# Changing a minibinder's side chains against a DUF2789 protein

The target is a DUF2789 domain-containing protein.

Target sequence: MSASATPIRTDEDGDIPRRGDDMEQTTTTINDLFAQLALDSDDESIEAFIASHPLPDDVKLIDADFWTPRQADFLKEQLHEDAEWAMVVDDLNVRLHKKPE

Starting minibinder: SEKERKLRKYIREFEELAEYLKKILKEYKKEKDKKIRKELKKILKENKEILHDISDKVLEVLDDDPKGRLEFYKKSFEVYKALQ

A model of the two together, with the target as the first chain:
């Protein structure tokens, strides 16, 4: 009774852990930020938001007057509590200060 | 305690509405009738706002609980991500 092991091709060992699979949340995107802020979160809506909300050089994103109180509260709290949100918010801040060429 | 019972109530409401909206989103993606799609999209939009209002109530109960607030933000993140 020899073991007739069927060779198993495992080139799709898709159980190699991705950062997201191993850690409930590995990458937070700007799309996720917009969804959290109750804004349309597709790439086109995000680009439209950025184009229509330029910030003056002396106004930080956190101090912008276009946030609702709920949005402002989330931003203030999560910048303190979650480094991944801080990185995404910093990216958005840079983009809101980018001058069109 | 009353605070704990209130918190569980709001979290249950949040989760139940989230599951309902996930089902509506699934129906929206399959629906071909233009009038029905428009109505489903309106339901999604209006109830996403309600979902955020419930989130505010949870966070109000958790006003003095930074750990609880962080845990709820992680839960709500998964929900809002799924509803994109």
């Amino acid at each position: 009774m020899s073991a007739s092991a069927t060779p198993i091709r495992t080139d799709e060992d898709g159980d190699i852990p991705r950062r997201g699979d191993d850690m409930e949340q590995t990458t937070t995107t700007i799309n996720d930020l917009f969804a959290q802020l109750a804004l349309d979160s597709d790439d086109e809506s995000i680009e439209a938001f950025i184009a229509s909300h330029p910030l003056p050089d002396d106004v930080k994103l956190i101090d912008a007057d276009f946030w609702t109180p709920r949005q402002a509260d989330f931003l203030k709290e999560q910048l303190h509590e979650d480094a991944e949100w801080a990185m995404v918010v910093d990216d958005l801040n840079v983009r809101l200060h980018k001058k069109p060429e | 305690s009353e605070k704990e019972r209130k918190l569980r109530k709001y979290i249950r409401e949040f989760e139940e509405l989230a599951e309902y909206l996930k089902k509506i989103l699934k129906e929206y993606k399959k629906e071909k009738d233009k009038k029905i799609r428009k109505e489903l999209k309106k339901i999604l939009k209006e109830n996403k706002e309600i979902l955020h209002d419930i989130s505010d109530k949870v966070l109000e109960v958790l006003d003095d609980d930074p750990k609880g607030r962080l845990e709820f933000y992680k839960k709500s993140f998964e929900v809002y991500k799924a509803l994109q």

All structures and binding outcomes here are computed predictions, not laboratory measurements.

## Round 1

Q: What does R69L + E78S do in the binder's third helix?

A: It brings a large predicted loss. Binder R69 forms a salt bridge with target E77, while binder E78 has no stable partner. The variant cannot be placed reliably on the target, plausibly because leucine cannot pair with a charge, though the changes are not separated.

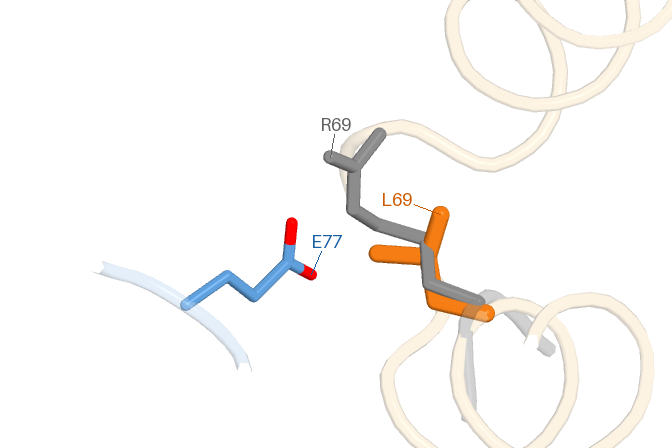
R69L overlaid on the earlier pose near target E77, with the old side chain gray, the new one orange and target residues blue. The close-ups each come from a single predicted structure, whose polar contacts are dashed; the description keeps to bonds found in a majority of the models.

## Round 2

Q: What about E78M alone?

A: It ranks about the same, so the starting design remains the current lead. The pose shifts, but neither side chain steadily touches the target. This tolerance hints that R69L was the costlier change in round 1.

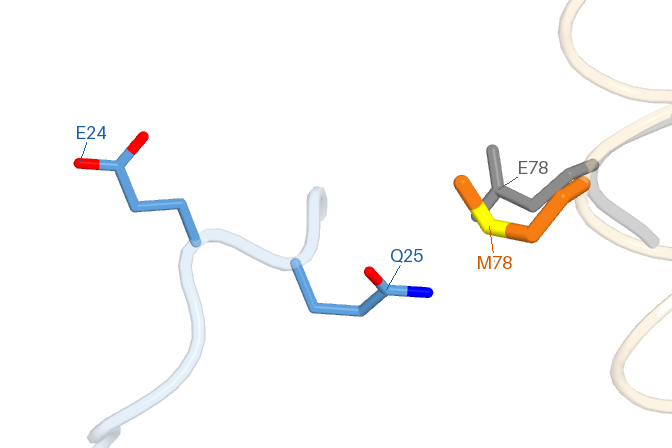
E78M with target E24 and Q25.

## Round 3

Q: How does Q84V fare at the binder's tip?

A: It is predicted to impair binding severely. Binder Q84 rests against target N31 and A35 and hydrogen-bonds to D32. Valine is shorter and has no polar side-chain group, and no dependable pose emerges.

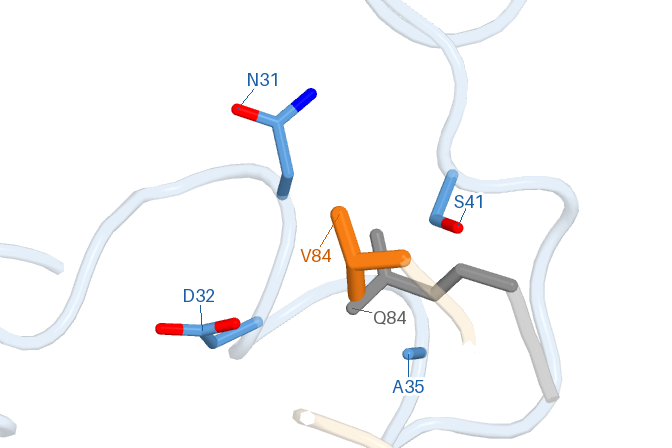
Q84V with target N31, D32, A35 and S41.

## Round 4

Q: And Q84T, at the same position?

A: This also ranks far lower, with an uncertain pose. Threonine can hydrogen-bond, so polarity alone seems insufficient. Reaching target D32 may take glutamine's length.

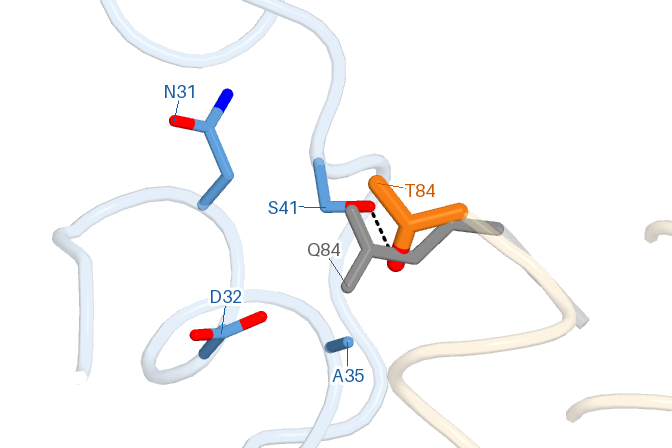
Q84T with target N31, D32, A35 and S41.

## Round 5

Q: What happens with Y80W in helix 3?

A: The change is predicted to be harmful. Binder Y80 lies against A35 and Q36 on a target helix, whereas the variant finds no clear placement. Tryptophan's larger ring system may fit that surface poorly.

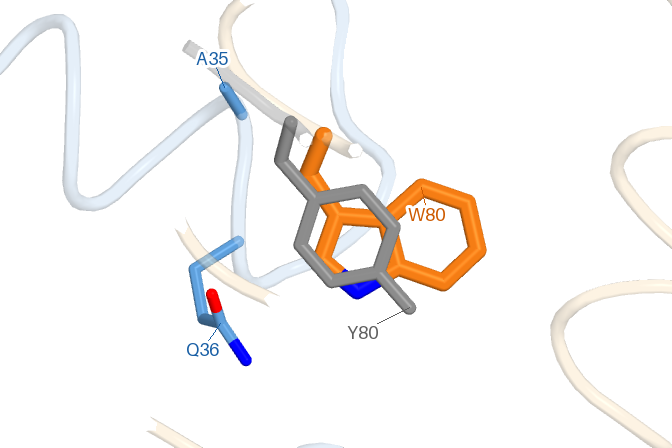
Y80W with target A35 and Q36.

## Round 6

Q: What comes of E15D + Y73R + Y80F?

A: Together they are predicted to be harmless, but offer no gain and are not kept. The binder does, however, adopt a different pose. Its Y73 lay against target F74, E77 and Q78, hydrogen-bonding to E77. R73 instead meets target A86, M87 and D90, with a salt bridge to D90 and a hydrogen bond to the L79 backbone.

Binder F80 loses the tyrosine's contacts, and position 15 in helix 1 stays unengaged. A similar rank can thus hide a different interface.

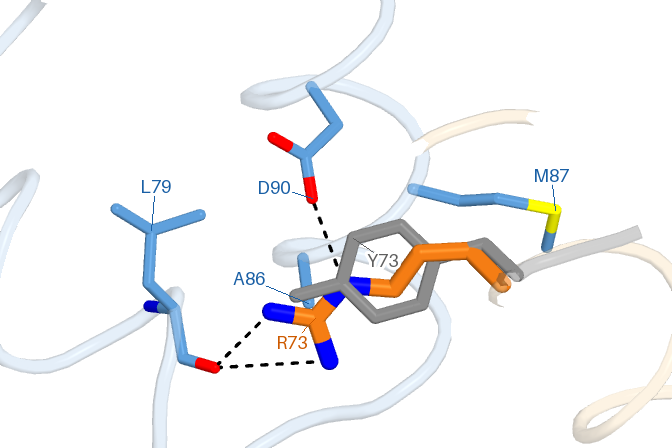
Y73R with target L79, A86, M87 and D90, the old binder overlaid on the new pose.

## Round 7

Q: How does L70K in helix 3 compare?

A: It is a predicted gain and becomes the current lead. Binder L70 touched target E81, while K70 makes no steady contact here. A positive charge may suit this acidic neighbourhood better than leucine does, but the contacts do not establish that.

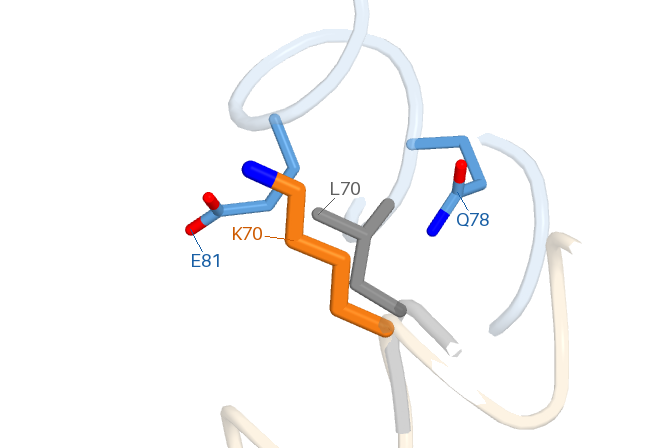
L70K with target Q78 and E81.

## Round 8

Q: What follows from H52W + Y73E + F77A?

A: The design ranks far lower and has no reliable pose. In the current lead, H52 on helix 2 touches target A38, Y73 covers target F74, E77 and Q78, and F77 meets target T28, D32 and W85. Lost aromatic packing, repulsion from target E77 and crowding at binder position 52 could all contribute.

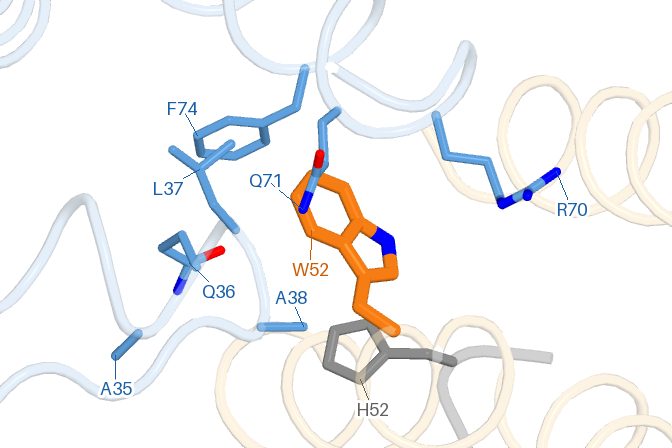
H52W with target A38, R70, F74 and their neighbours.

## Round 9

Q: What if a hydroxyl moves between rings, through Y73F + F77Y?

A: The predicted loss is large, and the placement becomes uncertain. Binder F73 lacks the hydroxyl to bond with target E77, while binder Y77 adds one where phenylalanine met target T28, D32 and W85. Either could matter; keeping both positions aromatic is not enough.

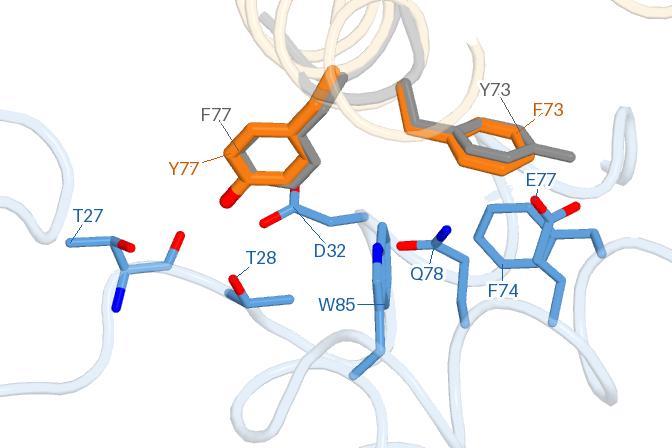
F77Y and Y73F overlaid on the earlier pose, with target residues including D32, F74, E77 and W85.

## Round 10

Q: What is the effect of K29R + E60D, in helices 1 and 2?

A: The pair is predicted to improve binding and joins L70K in the current lead. Both changes preserve charge, and neither position holds a stable target contact before or after, so the contacts leave this gain unexplained.

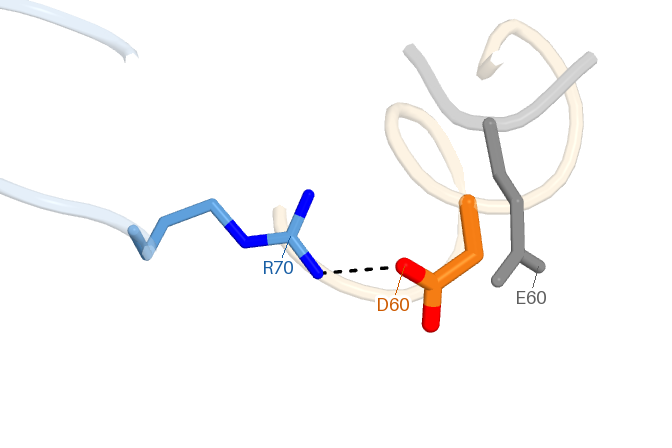
E60D with target R70.

## Round 11

Q: How does helix 2 respond to K42R + I43E + E49K?

A: The design ranks higher, and all three changes are carried forward. None of these positions steadily touches the target in either design. Elsewhere, binder D56 trades packing against target R70 for a backbone hydrogen bond with it. Binder Y73 loses its hydrogen bond to target E77, and binder Q84 its contact with target A35. The benefit may be indirect, and cannot be assigned to any one change.

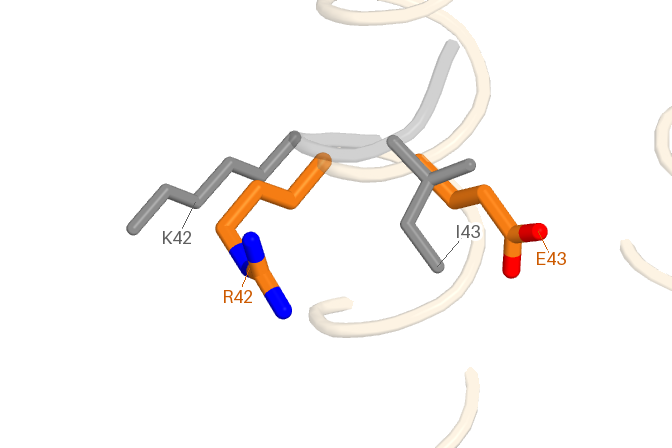
K42R and I43E, with no target residue near enough to draw.

## Round 12

Q: Where does D60E + R69K + Y73L land?

A: It ranks far lower, without a trustworthy pose. In the current lead, D60 now forms a salt bridge with target R70, R69 pairs with target E77, and Y73 rests on target F74 and Q78. The charges survive, but their altered reach or the missing ring may spoil the fit.

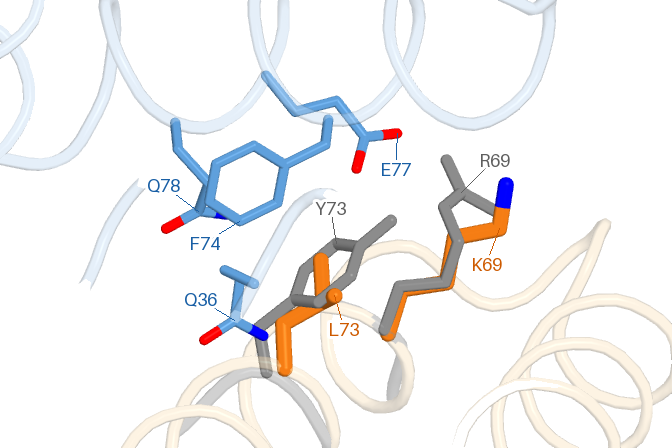
Y73L and R69K overlaid on the earlier pose, with target Q36, F74, E77 and Q78.

## Round 13

Q: What does L59D + S76Y do?

A: It is predicted to be very harmful. Binder L59 leans on target R70, and binder S76 hydrogen-bonds to target Q36; the variant has no settled placement. Aspartate removes nonpolar surface, and tyrosine may be too bulky for serine's space.

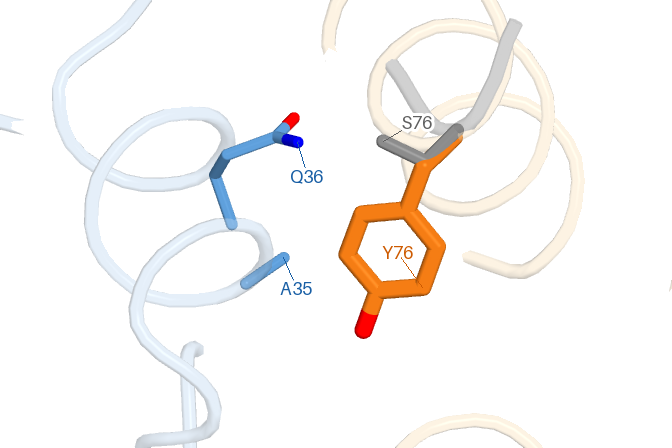
S76Y overlaid on the earlier pose, with target A35 and Q36.

## Round 14

Q: How about D56H + Y73R?

A: A large predicted loss results, with no convincing pose. Histidine gives up the negative charge that pairs binder D56 with target R70, and arginine replaces the ring against target F74 and Q78. Y73R was tolerated in round 6, but with other companion changes and another pose.

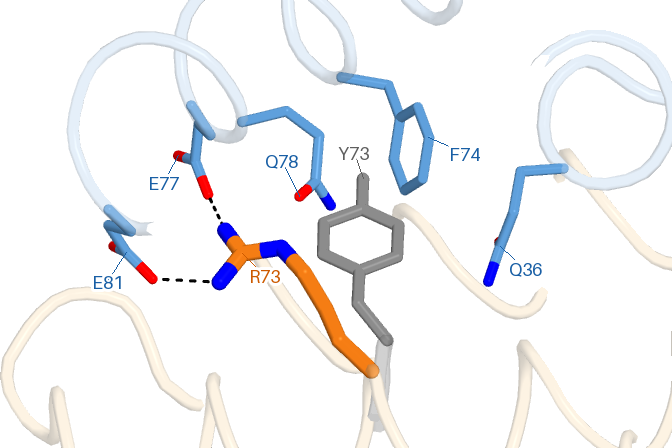
Y73R with target Q36, F74, E77, Q78 and E81.

## Round 15

Q: What happens with H52M + Y73T?

A: The pair is predicted to impair binding sharply, and the pose becomes unclear. Binder H52 touched target A38, and binder Y73 met target F74 and Q78. Threonine is probably too small to cover that patch, though methionine may share the blame.

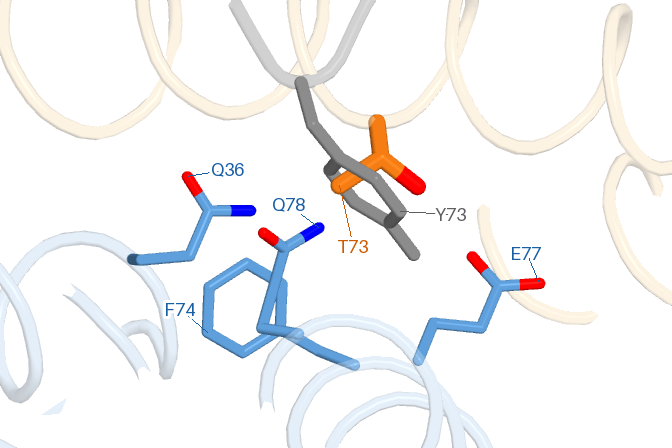
Y73T with target Q36, F74, E77 and Q78.

## Round 16

Q: How does L59D + F77L fare?

A: It ranks far lower. Binder D59 only grazes target R70, despite their opposite charges, and binder L77 keeps target D32 but loses W85. The pose shifts: among other rearrangements, binder K70 exchanges the salt bridge it now has with target E81 for a hydrogen bond to that residue's backbone. Reduced packing at either changed position could explain the loss.

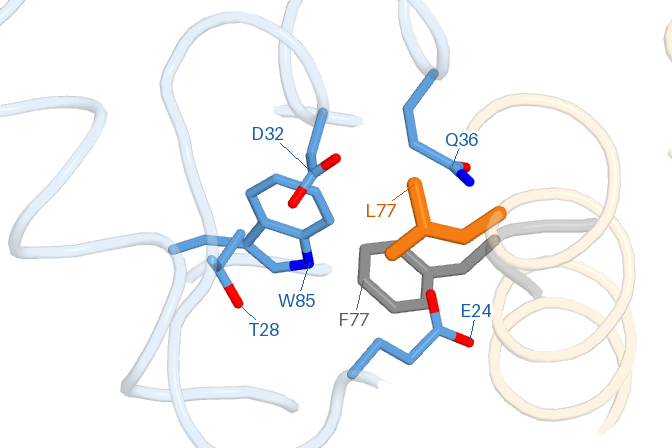
F77L with target E24, T28, D32, Q36 and W85.

## Round 17

Q: What comes of D56H + R69K + K81E?

A: The predicted loss is large, and no reliable pose remains. Binder D56, R69 and K81 form salt bridges with target R70, E77 and D32 respectively, and K81 also hydrogen-bonds to the target's T27 backbone. Reversing the charge beside D32 probably causes repulsion, but its share is not isolated.

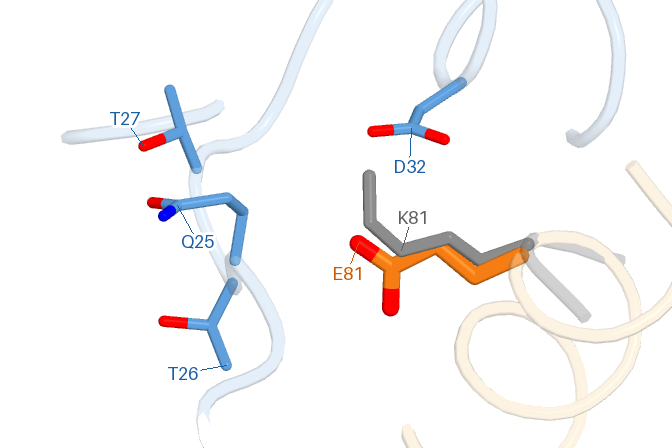
K81E overlaid on the earlier pose, with target Q25, T26, T27 and D32.

## What this target wants

The best design comes from round 11. It carries K29R + K42R + I43E + E49K + E60D + L70K, ranks far higher than the start and has a confidently predicted interface.

Final sequence: SEKERKLRKYIREFEELAEYLKKILKEYRKEKDKKIRKELKRELKENKKILHDISDKVLDVLDDDPKGRKEFYKKSFEVYKALQ

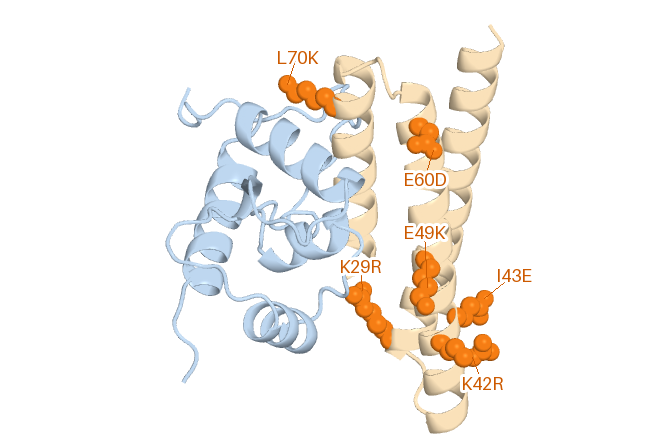
The final complex, with the target pale blue, the binder pale orange and side chains that differ from the start as orange spheres.

The predictions favor an aromatic face on binder helix 3: Y73 against target F74 and Q78, F77 against target D32 and W85, and Y80 against target A35 and Q36. Alongside it, they favor a small polar S76 for target Q36 and a long polar Q84 for target N31 and D32.

Complementary charges surround this face. Binder R69, K70 and K81 pair with target E77, E81 and D32 respectively. On helix 2, acidic D56 and D60 and nonpolar L59 engage target R70, while H52 touches target A38.

The clearest things to avoid are short, branched residues at binder position 84 and tryptophan at 80. Combined changes also argue, less directly, against replacing the rings at 73 and 77, enlarging 76, putting aspartate at 59 or disturbing the salt bridges. Every predicted gain leaves the aromatic residues in place and alters positions at the edge of the interface or beyond it.